Antibody mutations at a helix and loop site on ribosomal protein uL29

An asparagine in a short loop between two helices marks this site on the large ribosomal subunit protein uL29 from Pseudomonadota. The binder is an antibody Fv whose light chain gathers around that loop while its heavy chain lies along the flanking helices. All structures and outcomes described here are computed predictions, plausible but untested by experiment.

Target sequence: MKTTDYVKALRGKNAQELNAELEALRKEQFNLRMQKAIGQQNKGSLTRDARKKIARTKTVQRQQQVKAS

Starting design: VH: QVQLVQSGAEVKKPGASVKVSCKASGYTFTDYDMHWVRQAPGQGLEWMGRILRTGGLTKYAPRLQDRVTMTRDTSTSTVYMELSSLRSEDTAVYYCARVNYTDGGEMDVWGQGTTVTVSS VL: DVVMTQSPLSLPVTLGQPASISCKSSQSLLHSNGNTYLNWFQQRPGQSPRRLIYKASNRASGVPDRFSGSGSGTDFTLKISRVEAEDVGVYYCMQTLQLPNTFGQGTRLEIK

Numbering is sequential along each chain and follows no antibody scheme. Binder residues are marked heavy or light, and unmarked residues belong to the target. The reference is the best design so far, initially the starting one, and each new design is built from it and compared with it.

The first design, heavy Y101F/T102Y, alters CDR-H3, where heavy Tyr101 rests against target Ala9, Lys13 and Glu17, and heavy Thr102 against Lys8 and Ala9. Predicted binding is stronger, and this design becomes the reference. Heavy Phe101 contacts Tyr6, Ala9, Lys13 and Glu21, with a backbone hydrogen bond to Lys13, while heavy Tyr102 reaches Asp5 and Tyr6. The rings probably cover the first helix better, though their contributions cannot be separated.

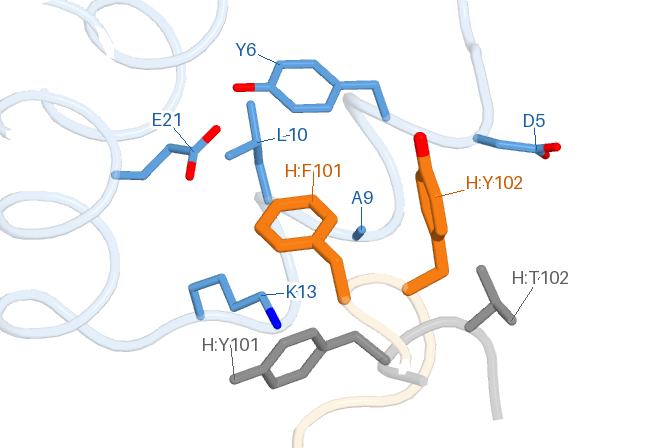
Heavy Y101F/T102Y near target Asp5, Tyr6, Ala9, Lys13 and Glu21, with the old binder laid onto the new pose, old side chains gray, new ones orange and target residues blue. Dashes in these pictures mark polar contacts in a single prediction; the text follows the consensus of the predictions, so the two can differ.

Heavy G55W/Y102K replaces a CDR-H2 glycine that makes a backbone hydrogen bond to Lys27, along with the tyrosine lying on Asp5 and Tyr6. Predicted binding is essentially unchanged, so the reference stays. Heavy Trp55 lies against Lys27, Glu28 and Asn31 without that bond, and heavy Lys102 touches Met1. Both may be tolerated, or a gain may offset a loss.

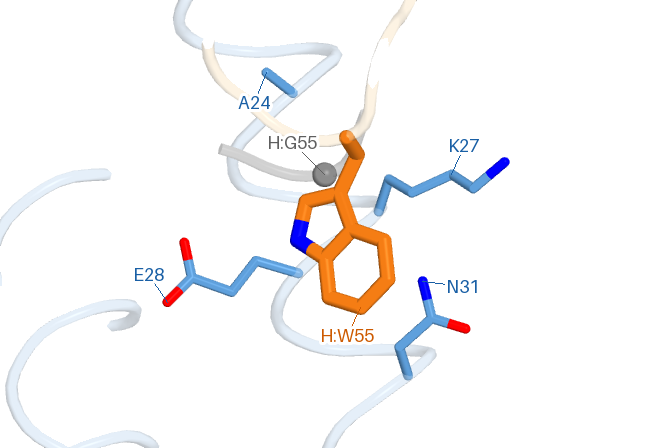
Heavy G55W beside target Ala24, Lys27, Glu28 and Asn31.

In heavy L52V/T54I/G104E, the outgoing CDR-H2 leucine contacts Ala20, the threonine contacts Ala24, Leu25 and Glu28, and the CDR-H3 glycine has no stable partner. The result is weaker predicted binding, and the mutations are dropped. Heavy Val52 only grazes Ala20 and Ala24, heavy Ile54 keeps Ala24 and Leu25 but loses Glu28, and heavy Glu104 finds no lasting contact. Valine may be too short to fill the space above the small Ala20 side chain.

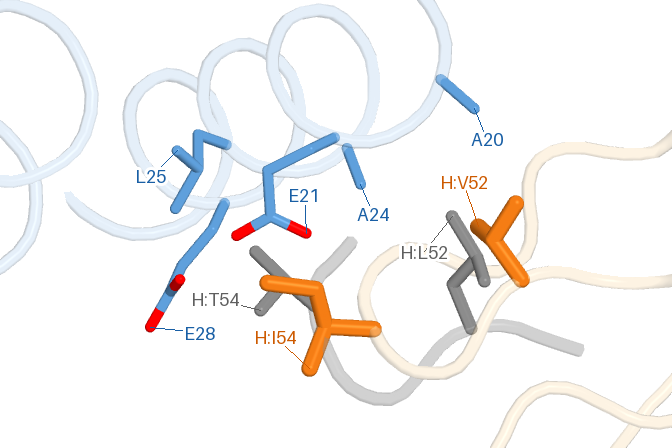
Heavy L52V/T54I with target Ala20, Glu21, Ala24, Leu25 and Glu28.

Heavy L52G/G55R/Y102A changes the leucine on Ala20, the glycine bonded to Lys27 and the tyrosine on Asp5 and Tyr6. Predicted binding is much weaker, and the reference stands. The complex cannot be placed reliably, so new contacts are unknown. Stripping side chains from both helices is a plausible cause, and an arginine near Lys27 could add repulsion.

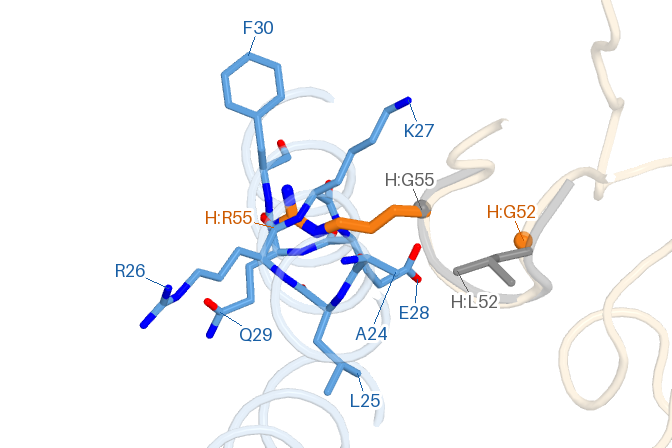
Heavy L52G/G55R laid onto the earlier design's pose, beside the target stretch from Ala24 to Phe30.

The next design combines heavy D103S with light H31W/T96M. Light His31, in CDR-L1, hydrogen bonds to the Gly12 backbone and touches Lys13 and Asn14, whereas heavy Asp103 and light Thr96 have no persistent contacts. Binding is predicted to be stronger, and all three mutations enter the reference. Light Trp31 spans Asn14, Ala15 and Gln64 and hydrogen bonds to Gln64, while neighbouring light Ser32 gains a bond to the Gln64 backbone. Light Met96, in CDR-L3, makes a backbone hydrogen bond to Asn14, and heavy Ser103 stays free. The large indole may help by bridging the loop and the C-terminal helix, although it is not tested alone.

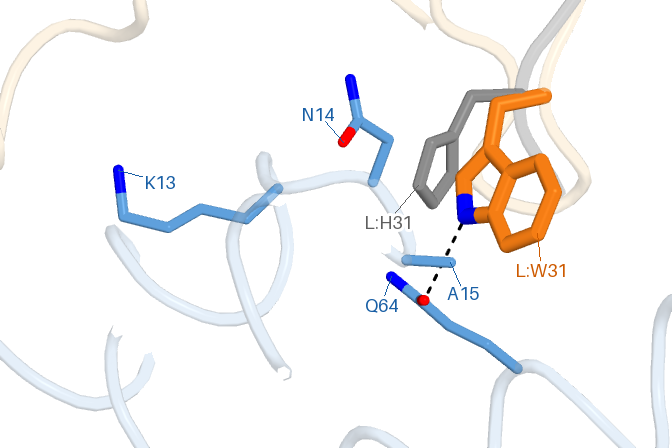
Light H31W with target Lys13, Asn14, Ala15 and Gln64, the old binder laid onto the new pose.

Heavy L57Y comes with light Y37Q/L97I. Heavy Leu57, in CDR-H2, covers Glu23, Ala24 and Lys27. Light Tyr37, in CDR-L1, hydrogen bonds to the backbone of Gly12 and Asn14 and, like light Leu97 in CDR-L3, leans on Asn14. Predicted binding weakens, and nothing is kept. Heavy Tyr57 loses Lys27 and light Gln37 merely brushes the loop, although light Ile97 gains a backbone hydrogen bond to Asn14. The lost contacts may outweigh the new ones.

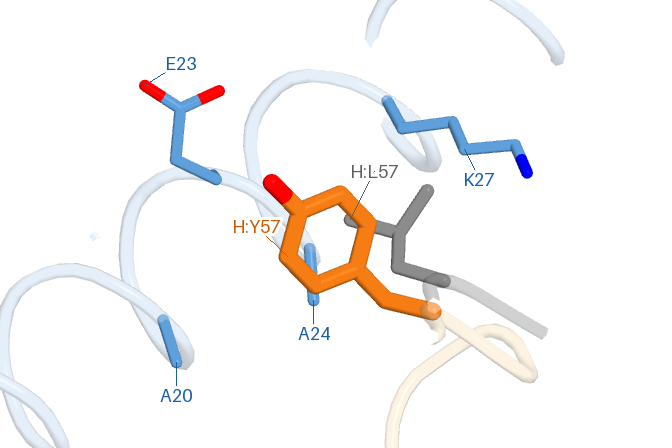
Heavy L57Y beside target Ala20, Glu23, Ala24 and Lys27.

Heavy F101Y with light L97K restores a hydroxyl to the ring lying among Tyr6, Ala9, Lys13 and Glu21, and replaces the leucine on Asn14. Much weaker predicted binding leaves the reference in place. Heavy Tyr101 hydrogen bonds to Glu17 but gives up Tyr6, Glu21 and the backbone bond to Lys13. Light Lys97 makes a backbone hydrogen bond to Asn14. The hydroxyl may draw the ring out of a better seat, and the new charge could also contribute.

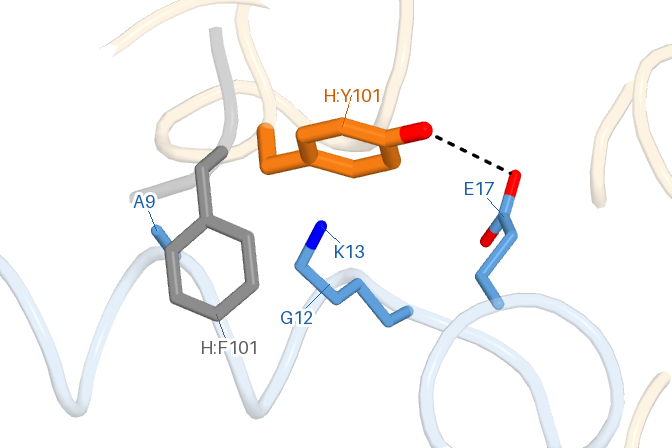
Heavy F101Y with target Ala9, Gly12, Lys13 and Glu17, the old binder laid onto the new pose.

Heavy G105V with light Y37D changes a CDR-H3 glycine that skims Glu17 and the tyrosine bonded to the Gly12 and Asn14 backbone. Predicted binding stays about level, and neither mutation is adopted. Heavy Val105 has no stable contact, light Asp37 hydrogen bonds to Asn14, and light Asn33 picks up the Gly12 backbone. These polar contacts seem to compensate for the missing tyrosine.

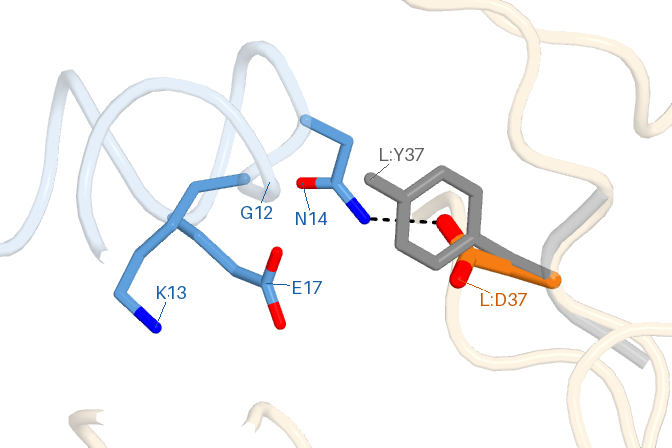
Light Y37D beside target Gly12, Lys13, Asn14 and Glu17.

Heavy Y102G with light N35S removes a ring that now contacts Met1, Tyr6 and Ala9, and shortens a CDR-L1 asparagine bonded to the Gly12 backbone. Predicted binding is far weaker, and the design is set aside. Heavy Gly102 scarcely reaches Ala9, and light Ser35 has no lasting contact. Each chain loses a hold, and glycine may also make CDR-H3 more flexible.

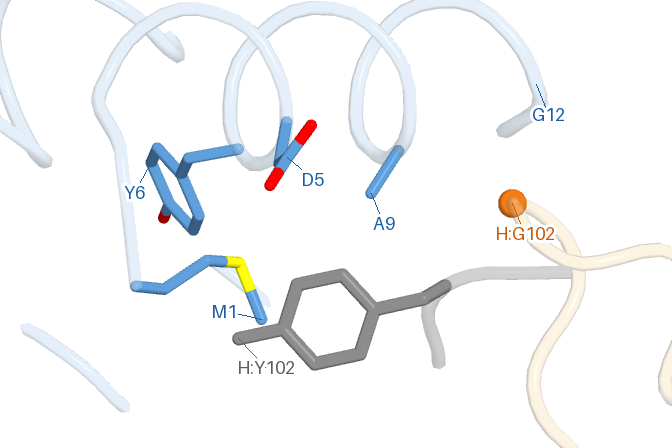
Heavy Y102G with target Met1, Asp5, Tyr6 and Ala9.

Heavy L57A/Y102T shortens the leucine on Glu23, Ala24 and Lys27 and returns the tyrosine on Met1, Tyr6 and Ala9 to threonine. Binding is predicted to be much weaker, so the reference holds. Neither new residue keeps a stable contact, and the binder shifts on the target. The larger side chains probably help to seat it across the two helices.

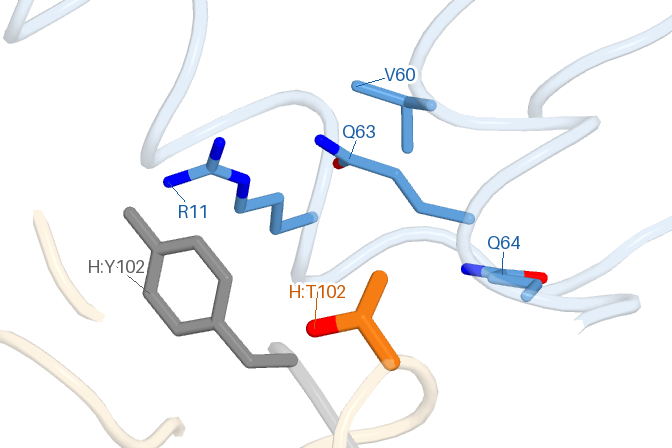
Heavy Y102T with target Arg11, Val60, Gln63 and Gln64, the old binder laid onto the new pose.

Heavy G56Y/L57V changes a CDR-H2 glycine with no regular target contact and the same leucine on Glu23, Ala24 and Lys27. Predicted binding is stronger, making this the new reference. Heavy Tyr56 lies along Ala24, Lys27 and Glu28, hydrogen bonds to Asn31, and takes over the backbone bond to Lys27 from heavy Gly55. Heavy Val57 retains Glu23 and Ala24, and heavy Arg50 gains a hydrogen bond to Gln16. Tyrosine likely suits this helix because its ring can cover alanine and the aliphatic parts of charged side chains while its hydroxyl stays available to polar groups.

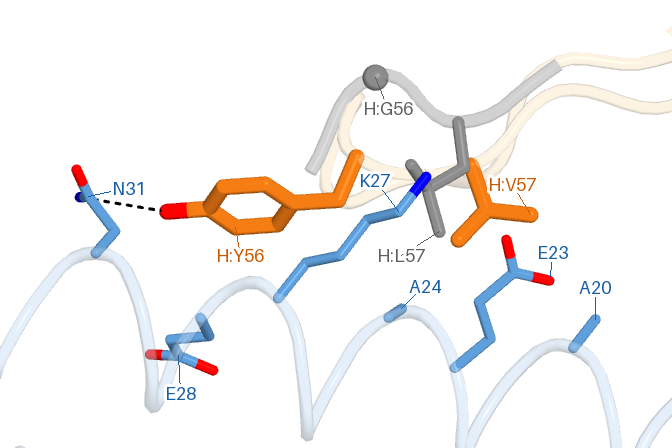
Heavy G56Y/L57V beside target Glu23, Ala24, Lys27, Glu28 and Asn31.

Heavy R53W/F101Y replaces the CDR-H2 arginine that forms a salt bridge with Glu21 and the phenylalanine on Tyr6, Ala9, Lys13 and Glu21. The pair gives much weaker predicted binding and is discarded. Heavy Trp53 touches and hydrogen bonds to Glu21 but cannot pair with its charge. Heavy Tyr101 again trades Tyr6 and Glu21 for Glu17 and loses its backbone bond to Lys13. The repeated pattern suggests that the hydroxyl is unfavourable, though the lost salt bridge may matter as well.

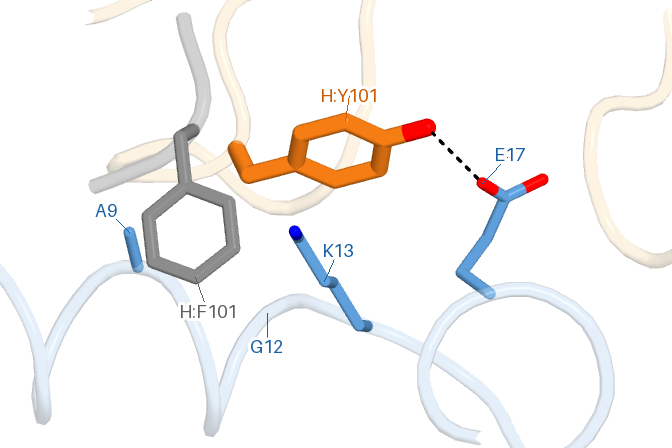
Heavy F101Y near target Ala9, Gly12, Lys13 and Glu17, the old binder laid onto the new pose.

Heavy Y56A with light M96S trims the tyrosine that stretches from Ala24 to Asn31 and the methionine that now has backbone hydrogen bonds to Asn14 and Gln16. Predicted binding is weaker, and the reference is retained. Heavy Ala56 makes only glancing contact with Lys27, whereas light Ser96 preserves the backbone bonds. The missing ring is therefore the likelier cause.

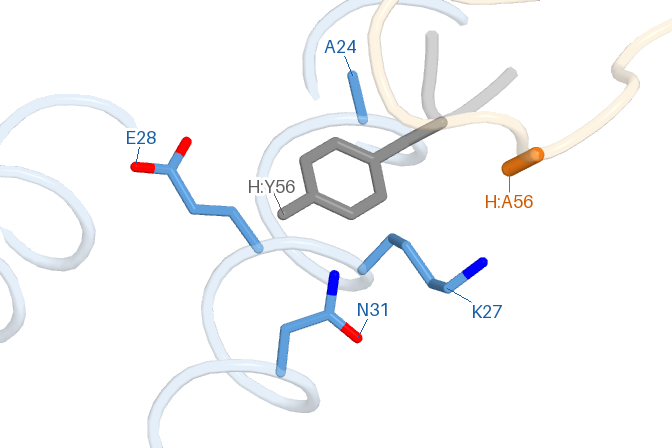
Heavy Y56A with target Ala24, Lys27, Glu28 and Asn31.

Heavy Y56A is then paired with light W31D, removing the same ring together with the indole on Asn14, Ala15 and Gln64. Here predicted binding is much weaker, and neither mutation is carried forward. Heavy Ala56 again hardly meets Lys27, light Asp31 touches only Asn14, and light Ser32 loses its bond to the Gln64 backbone. The larger drop than in the preceding design suggests that the tryptophan matters in its own right.

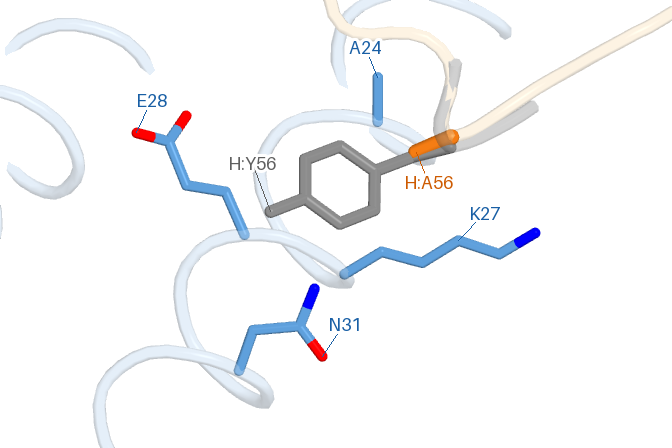
Heavy Y56A facing target Ala24, Lys27, Glu28 and Asn31.

Heavy R53K with light M96V exchanges the arginine paired with Glu21 and the methionine bonded through its backbone to Asn14 and Gln16. Predicted binding becomes far weaker, and the reference stays. No dependable pose emerges, so contacts cannot explain the result. Lysine may lack the reach and bonding geometry of arginine, or the branched valine may disturb CDR-L3.

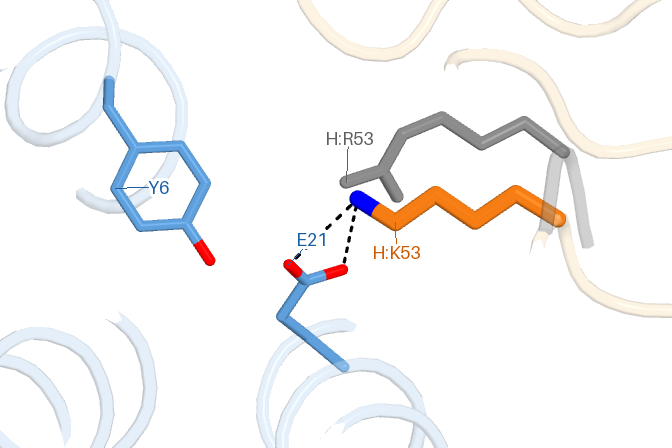
Heavy R53K with target Tyr6 and Glu21.

Heavy R53P/Y56A with light W31D replaces the arginine at Glu21, the tyrosine along Ala24 to Asn31 and the tryptophan between Asn14 and Gln64. Much weaker binding is predicted, and the design is not kept. Its placement is too uncertain to assign contacts. Losing these separate anchors together is a likely cause, and proline may also distort CDR-H2.

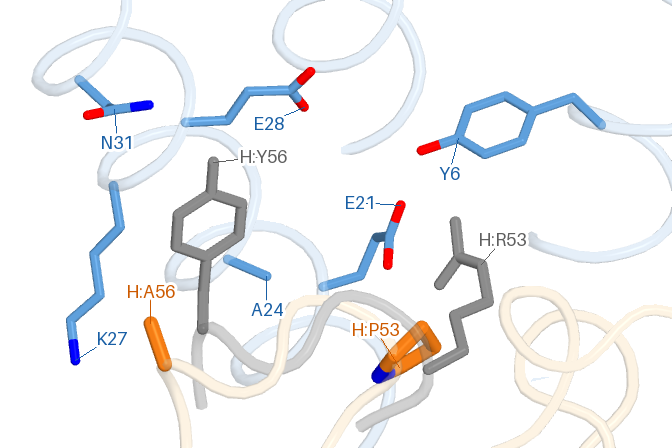
Heavy R53P/Y56A laid onto the earlier design's pose, with target Tyr6, Glu21, Ala24, Lys27, Glu28 and Asn31.

The best design overall carries heavy G56Y/L57V/Y101F/T102Y/D103S and light H31W/T96M. Its predicted binding is much stronger than that of the starting design, and its interface is modelled with confidence.

Final design: VH: QVQLVQSGAEVKKPGASVKVSCKASGYTFTDYDMHWVRQAPGQGLEWMGRILRTGYVTKYAPRLQDRVTMTRDTSTSTVYMELSSLRSEDTAVYYCARVNFYSGGEMDVWGQGTTVTVSS VL: DVVMTQSPLSLPVTLGQPASISCKSSQSLLWSNGNTYLNWFQQRPGQSPRRLIYKASNRASGVPDRFSGSGSGTDFTLKISRVEAEDVGVYYCMQMLQLPNTFGQGTRLEIK

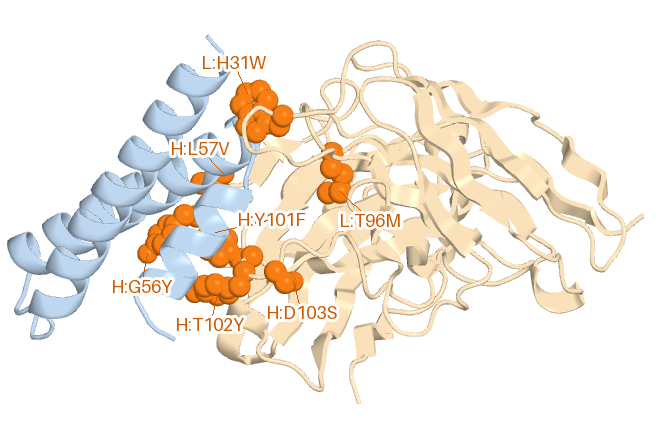
The whole final complex, with the target pale blue, the binder pale orange and side chains that differ from the start as orange spheres.

The predictions favor a binder that covers the target's helices with aromatic side chains and surrounds the Asn14 loop with hydrogen bonds, although every mutation comes in combination and the preference at each position is an inference. On the first helix, they favor phenylalanine at heavy 101, against Tyr6 and Ala9, and a long side chain at heavy 102, where tyrosine is kept and lysine appears tolerable. On the second, they favor heavy Arg53 paired with Glu21, heavy Tyr56 reaching Asn31, and aliphatic cover of Ala20 and Ala24 from heavy Leu52 and heavy Val57. At the loop, they favor light Trp31 bridging to Gln64, polar side chains at light 33, 35 and 37 that can reach hydrogen bond partners, and backbone bonding from light 96.

The mutations to avoid, on these predictions, are tyrosine at heavy 101, replacement of heavy Arg53 even by lysine, aspartate at light 31, and side chains too short to reach the target at heavy 52, 56, 57 and 102 or light 35.